User: What is the target, and where does the binder sit?

Reply: It is an actinomycete monooxygenase, possibly one domain of it. The site spans helical and loop residues, a proline-rich stretch and neighboring strands.

User: The target sequence is: MTVTVLMDIPLRADTADVDAAFLHDLPATAGFPGNELTEVLSDESRPGTLTLLTRWASGAAYDEYVAWRRTPEGATRLPDIAAGPPSVRRFSSRLSFDET

The starting three-helix minibinder, 81 residues long, is: SDDEPVSADDLAAILEFFPGRFDRVANERRARNGLPPLSPEEAAEELEEFQDSLEEFVEENGATSEEAWEYMLDLLEELAQ

Co-folded model of the target and the binder:
Amino acid sequence: MTVTVLMDIPLRADTADVDAAFLHDLPATAGFPGNELTEVLSDESRPGTLTLLTRWASGAAYDEYVAWRRTPEGATRLPDIAAGPPSVRRFSSRLSFDET
Amino acid sequence: SDDEPVSADDLAAILEFFPGRFDRVANERRARNGLPPLSPEEAAEELEEFQDSLEEFVEENGATSEEAWEYMLDLLEELAQ
Repeated sequence: MTVTVLMDIPLRADTADVDAAFLHDLPATAGFPGNELTEVLSDESRPGTLTLLTRWASGAAYDEYVAWRRTPEGATRLPDIAAGPPSVRRFSSRLSFDET
Repeated sequence: SDDEPVSADDLAAILEFFPGRFDRVANERRARNGLPPLSPEEAAEELEEFQDSLEEFVEENGATSEEAWEYMLDLLEELAQ
């Protein structure tokens, strides 16, 4: 059962190179076992926030990814751009429409 | 609201954000004291203890997301000294 995860990241006002942090870290996310999609979104209603959208083949795949990010090998540069705690919402697919 | 305890997913995200900063701060302190950097095994063990401290703080206090974040920043600041 696929899951979609939205992580909202409040950005530091003095951060000069937000994209560099994501470009450093997110290839490993996109290549992690079970990742189906990784995308950084600008929140147009909240200009000081970015949203990291990921989709995973299962909740277990996401949990393994999170566990890896807690290790020294999985460390990110995201603390350098964050003004405060990230906020996470996890979704299971309920209906999907992709026919053309 | 600000009064609700941090969710499991938010806590996991906070814990995800700090390993790189922990490693940098710990090894800068060691260098100032004339010590070599942590070995991979030492780094993993000390990081786990650091993360366990946050988890214990959250459990003992019913910490909000903001409180958990500030606690981690305070721990890093103390480690930097």

How should I read the answers?

Reply: The complexes are computed models and the outcomes are predictions, so nothing here is measured. Each trial is compared with the parent sequence, the best design so far. Substitutions are always in the binder, and the residues they contact are the target's.

User: Binder Glu55, in helix 2, forms a salt bridge with target Arg70. If E55A were the only difference, would binding remain the same?

Reply: Yes, predicted binding holds about steady, so the parent sequence stays. Ala55 has no lasting target contact, which suggests the bridge adds little here.

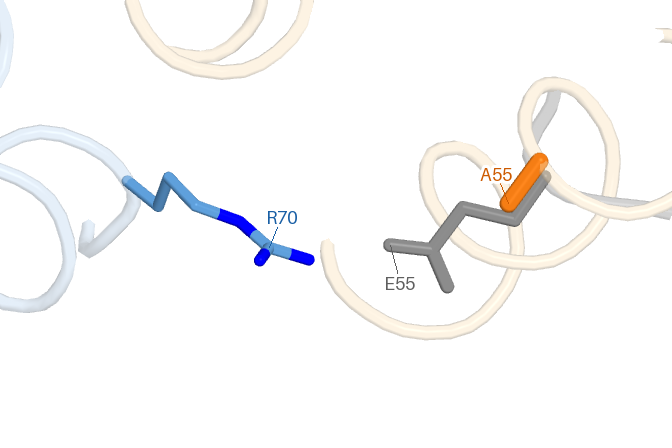
E55A near target Arg70, with the old side chain gray, the new one orange and target residues blue. Only one of the repeated predictions is pictured each time, with dashes for its possible hydrogen bonds; the text goes by what most predictions agree on, which may be fewer bonds.

User: Ala13, in helix 1, rests against target Pro86. Up, down or flat for A13W?

Reply: Sharply down in the prediction, so it is dropped. The variant has no reliable placement on the target; tryptophan is probably too bulky here.

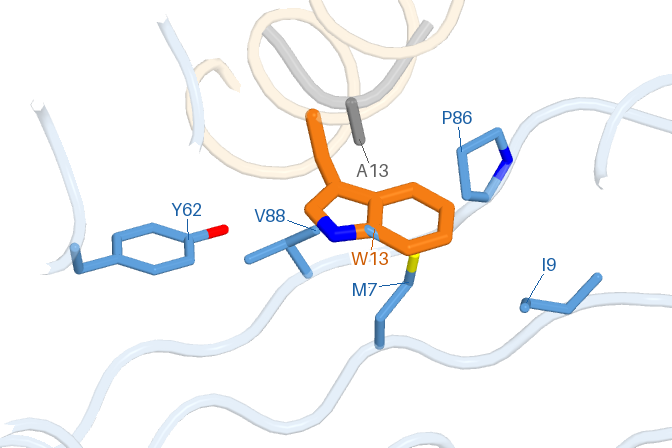
A13W laid onto the earlier design's pose, near target Met7, Tyr62, Pro86 and Val88.

User: Ala44, in helix 2, only grazes target Pro72. Is A44W a good idea or a bad one?

Reply: Neither, really: modelled binding holds, and alanine stays. Trp44 lies against target Thr71, Pro72 and Glu73, but the added contact brings no evident benefit.

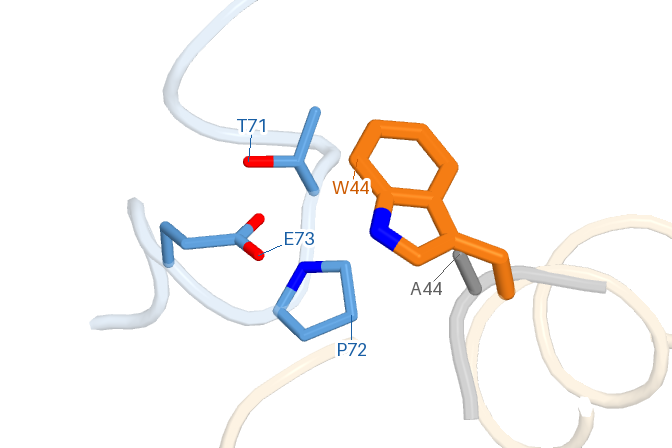
A44W beside target Thr71, Pro72 and Glu73.

User: Asp23, in helix 1, makes no persistent target contact. How would binding shift with D23L?

Reply: It is predicted to strengthen, and D23L enters the parent sequence. Leu23 reaches target Pro72, whose nonpolar ring probably suits leucine better than a carboxylate. Binder Asp10 also picks up contact with target Ser87.

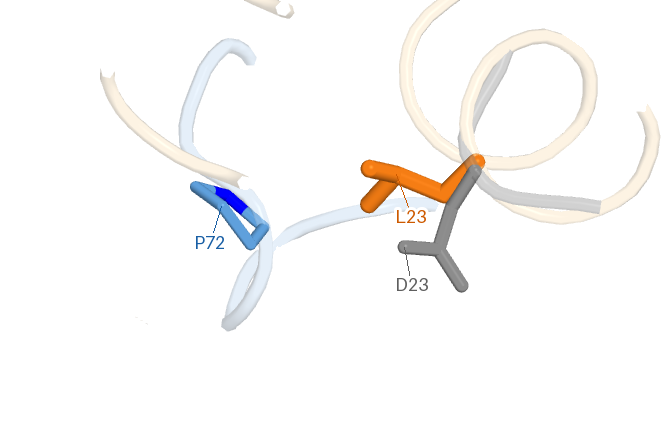
D23L beside target Pro72.

User: Ala13 touches target Pro86, and Ile14 touches Pro85. With A13E/I14T, would binding remain the same?

Reply: No, it is predicted to fall steeply, and both are discarded. No dependable pose emerges. Burying a charge at 13 or weakening nonpolar contact at 14 could be responsible, but the trial cannot separate them.

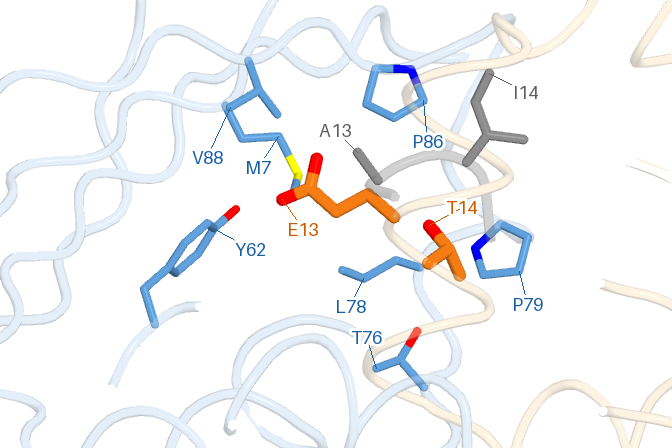
A13E/I14T laid onto the earlier design's pose, near target Met7, Leu78, Pro86 and Val88.

User: Take A13W again, replacing the alanine on target Pro86, now with Leu23 present. Up, down or flat?

Reply: Far down in the prediction, so Ala13 stays. Trp13 contacts target Met7, Tyr65, Val66 and Val88 and hydrogen-bonds to Tyr62, while binder Phe17 loses target Ile9 and Ala82. The large ring seems to disturb how helix 1 sits, despite its own contacts.

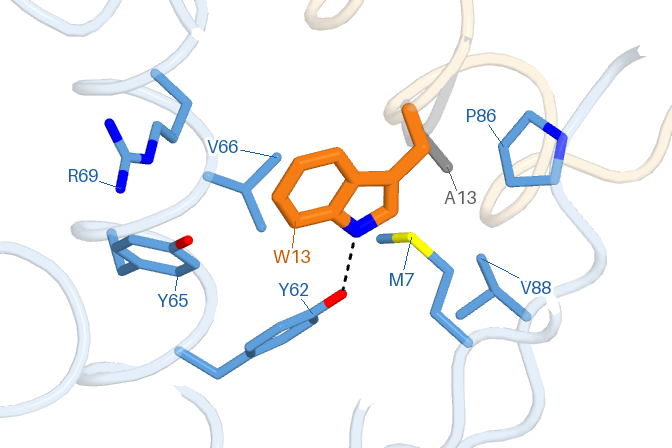
A13W among target Met7, Tyr62, Tyr65, Val66, Pro86 and Val88.

User: Asp9 touches target Val88 and pairs with Arg90. Phe17 contacts target Met7, Ile9, Leu78, Pro79, Ala82 and Pro86. Arg21 touches target Pro79, and Glu55 pairs with Arg70. Is D9Y/F17M/R21I/E55D a good idea?

Reply: A bad one in the model: binding drops heavily, and none is kept. Tyr9 lies on target Val88 and Arg90, Met17 retains only Leu78, Pro79 and Pro86, Ile21 keeps Pro79, and Asp55 scarcely reaches Arg70. Both salt bridges go, but no single substitution can be blamed.

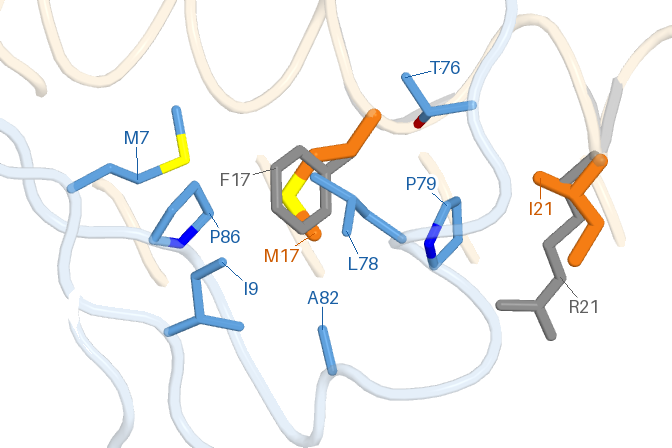
F17M/R21I near target Met7, Ile9, Leu78, Pro79, Ala82 and Pro86.

User: Leu23 sits against target Pro72. How would binding shift with L23V?

Reply: It would probably not shift, and leucine stays. Val23 also touches that proline, so either nonpolar side chain appears sufficient.

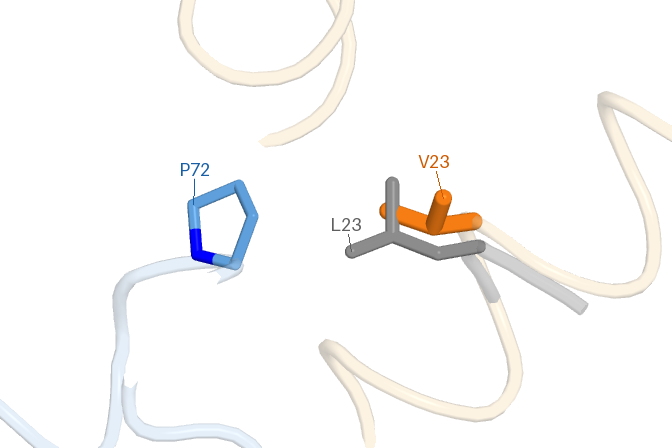
L23V beside target Pro72.

User: Ser65, in helix 3, touches target Pro85. Would S65Y leave binding the same?

Reply: No, a large decrease is predicted, so serine stays. The tyrosine keeps target Pro85 and hydrogen-bonds to the Pro86 backbone. However, binder Asp9, Asp10 and Ile14 lose their packing against target Val88, Ser87 and Pro85, respectively. The ring may push helix 1 away.

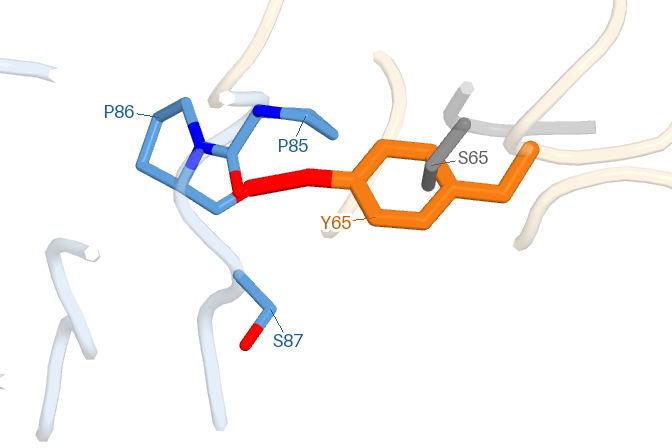
S65Y beside target Pro85, Pro86 and Ser87.

User: Ala43, in helix 2, touches target Pro72. Trp69, in helix 3, covers target Ala82, Gly84, Pro85 and Pro86. Up, down or flat for A43G/W69M?

Reply: Steeply down in the prediction, and neither is retained. The pose becomes uncertain. Methionine lacks a broad ring to cover the loop, and glycine can destabilize a helix, so either could contribute.

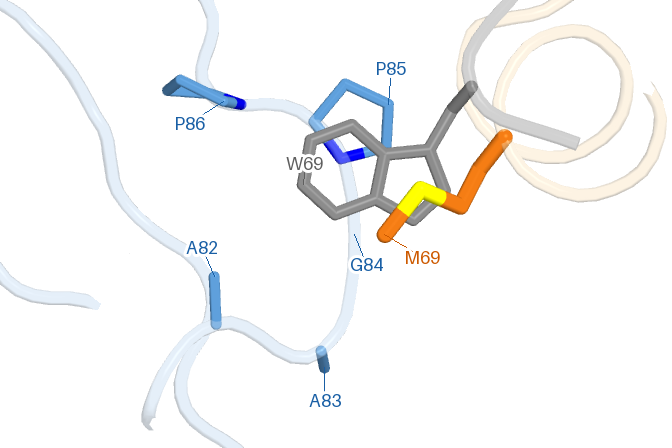
W69M beside the target loop from Ala82 to Pro86.

User: Glu16, in helix 1, lies against target Arg69. Good idea or bad: E16M?

Reply: Good: predicted affinity rises, and E16M joins the parent sequence. Met16 keeps target Arg69 and adds Val66, while binder Ile14 gains target Pro86 and Asp10 loses Ser87. An uncharged side chain probably fits better against the valine and the arginine's hydrocarbon stem.

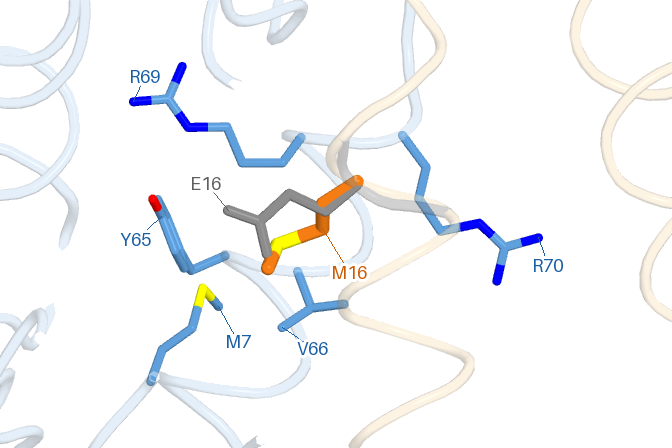
E16M near target Met7, Tyr65, Val66, Arg69 and Arg70.

User: Phe17 spans target Met7, Ile9, Leu78, Pro79, Ala82 and Pro86, and Arg21 touches Pro79. How would binding shift with F17V/R21A?

Reply: It is expected to strengthen, and both are carried forward. Val17 keeps target Leu78, Pro79 and Pro86, and Ala21 keeps Pro79. Binder Met16 gains target Tyr65 and a backbone hydrogen bond to Thr76. Smaller side chains may let helix 1 settle closer, though the credit belongs to the pair.

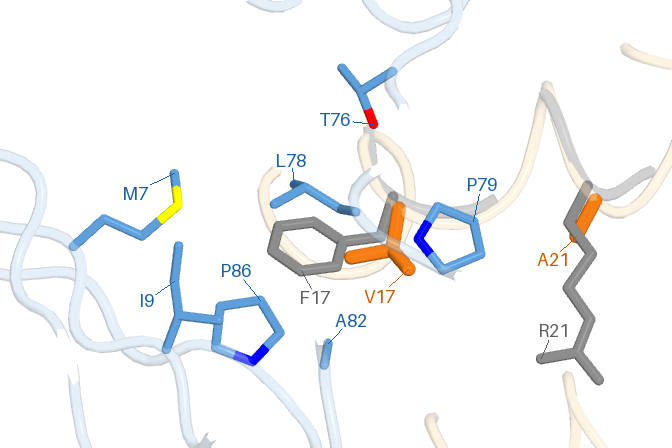
F17V/R21A near target Thr76, Leu78, Pro79 and Pro86.

User: Leu15 touches target Arg70, and Pro19 touches Arg70 and Ala75. Met16 contacts target Met7, Tyr65, Val66, Arg69 and Thr76. Gln51, in helix 2, hydrogen-bonds to the target's Arg70 backbone. Would L15E/M16V/P19V/Q51L leave binding the same?

Reply: No, it is predicted to increase, and all four enter the parent sequence. Glu15 forms a salt bridge with target Arg70, Leu51 lies against that arginine, Val19 keeps the proline's partners, and Val16 retains only Arg69. Matching Arg70's charge while covering its stem may help, as may removing a proline from helix 1, but none is tested alone.

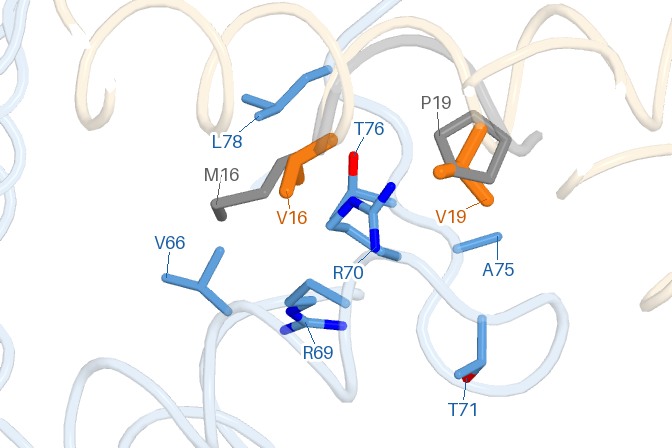
M16V/P19V near target Val66, Arg69, Arg70 and Ala75.

User: Ile14 touches target Pro85, and Trp69 now covers the target loop from Ala82 to Pro86. Up, down or flat for I14M/W69F?

Reply: Flat in the prediction, so the parent sequence stands. Met14 only brushes target Pro85 and Pro86, while Phe69 covers Ala83, Gly84 and Pro85. A smaller aromatic ring seems adequate, at least in this pairing.

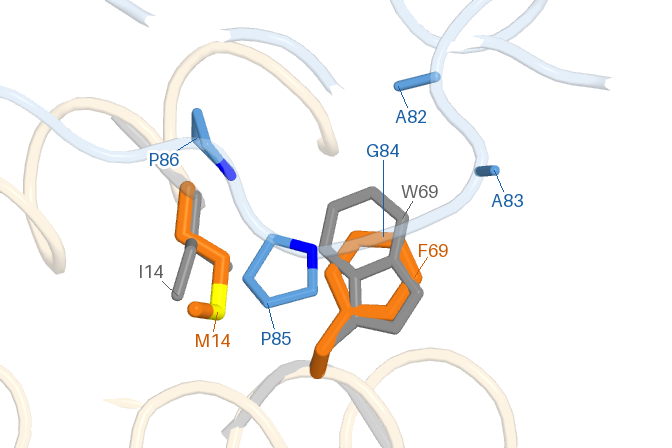
I14M/W69F beside the target loop from Ala82 to Pro86.

User: Asp9, in helix 1, touches target Val88 and pairs with Arg90. Is D9E a good idea or a bad one?

Reply: Neither: computed binding is about level, and aspartate stays. Glu9 preserves both interactions, so the extra length appears to matter little.

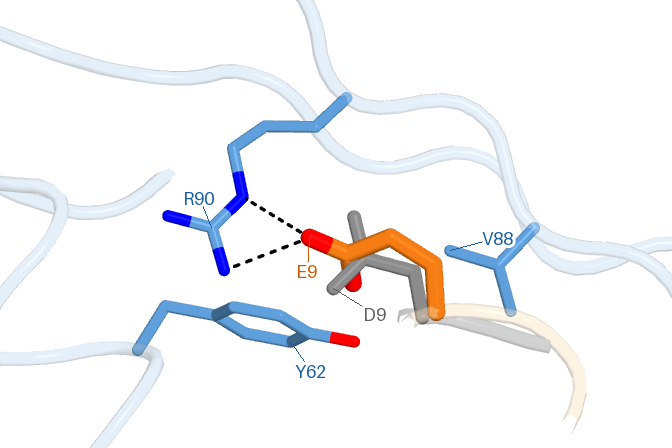
D9E near target Tyr62, Val88 and Arg90.

User: Asp10 hydrogen-bonds to the target's Val88 backbone, and Glu15 pairs with target Arg70. Leu23 touches target Pro72, and Ser65 touches Pro85. How would binding shift with D10H/E15R/L23V/S65A?

Reply: It would likely weaken greatly, so none is kept. His10 touches target Ser87 without the hydrogen bond, Arg15 brings positive charge against Arg70, Val23 loses Pro72, and Ala65 keeps Pro85. Binder Ala13 also loses target Pro86. Repulsion and the missing hydrogen bond are plausible causes, though neither is isolated.

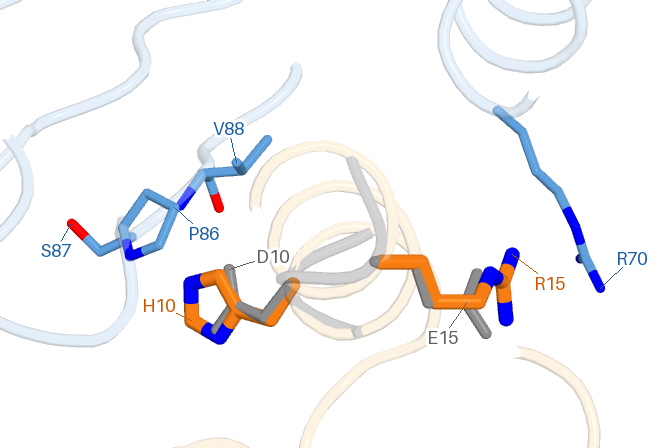
D10H/E15R near target Arg70, Pro86, Ser87 and Val88.

User: Asp9 contacts target Val88 and Arg90, and Val16 touches Arg69. With D9E/V16M, would binding remain the same?

Reply: Yes, the prediction is about the same, and the parent sequence stays. Glu9 keeps target Val88 but loses the salt bridge. Met16 adds target Val66 and a backbone hydrogen bond to Thr76, and binder Asp52 pairs with target Arg70. Either valine or methionine seems to serve at 16.

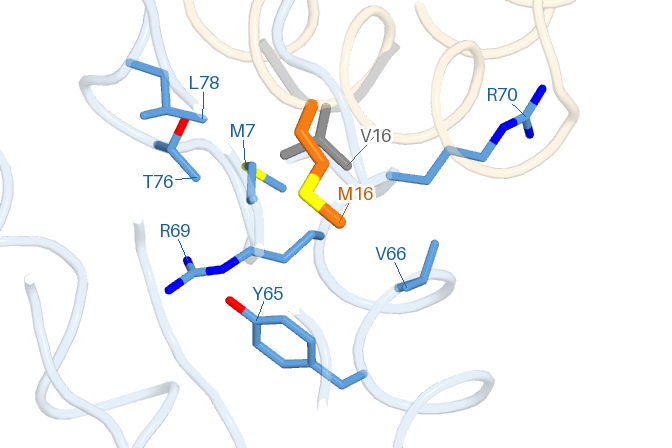
V16M near target Val66, Arg69, Arg70 and Thr76.

User: Ala21 rests on target Pro79. Up, down or flat for A21I?

Reply: Flat in the model, so alanine stays. Ile21 touches the same proline, while binder Trp69 loses target Ala82. The extra bulk finds no new partner, which may explain the tie.

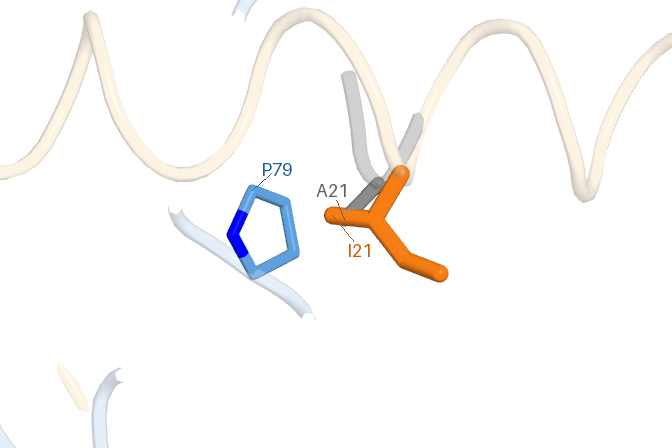
A21I beside target Pro79.

User: Asp9 still touches target Val88 and pairs with Arg90. Good idea or bad: D9L?

Reply: Neither; predicted binding holds, and aspartate stays. Leu9 lies against both target residues without a salt bridge, suggesting that charge is optional here.

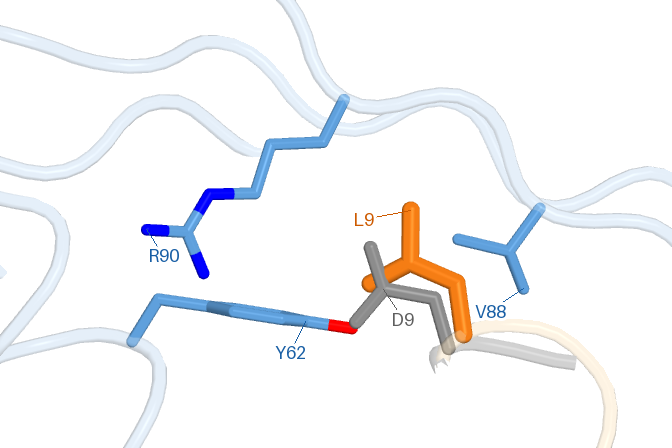
D9L near target Tyr62, Val88 and Arg90.

User: Which design is best overall?

Reply: The one carrying L15E/E16V/F17V/P19V/R21A/D23L/Q51L. It is predicted to bind far better than the start, with a confidently modelled interface.

Its sequence is: SDDEPVSADDLAAIEVVFVGAFLRVANERRARNGLPPLSPEEAAEELEEFLDSLEEFVEENGATSEEAWEYMLDLLEELAQ

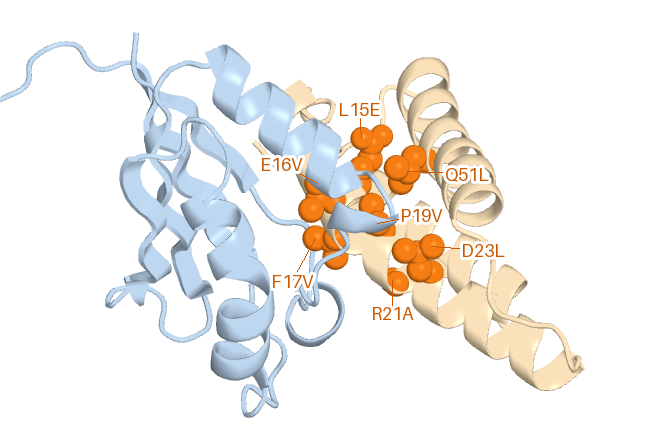
The whole final complex, with the target pale blue, the binder pale orange and side chains that differ from the start as orange spheres.

User: What does this target want from a binder?

Reply: The predictions favor a mostly nonpolar, modestly sized face on helix 1. That means binder Ala13 against target Pro86, Val17 against Leu78, Pro79 and Pro86, valine or methionine at 16 against Arg69, and leucine or valine at 23 against Pro72. Binder position 21 accepts alanine or isoleucine against target Pro79.

Around target Arg70, they favor binder Glu15 with nonpolar Val19 and Leu51, although these are supported only as a group. Over the target's Ala82 to Pro86 loop, they favor an aromatic at binder position 69, with a nonpolar residue at 14 and a small one at 65. Binder Asp10 bonding to the target's Val88 backbone, Arg24 pairing with target Asp80, and Leu47 on target Thr71 and Pro72 persist but are never tested alone. The salt bridges from binder positions 9 and 55 each look dispensable.

The clearest things to avoid are large rings at binder positions 13 and 65, which lower predicted binding even while making new contacts. Combined substitutions also caution against charge at 13, positive charge facing target Arg70, and losing the aromatic at 69.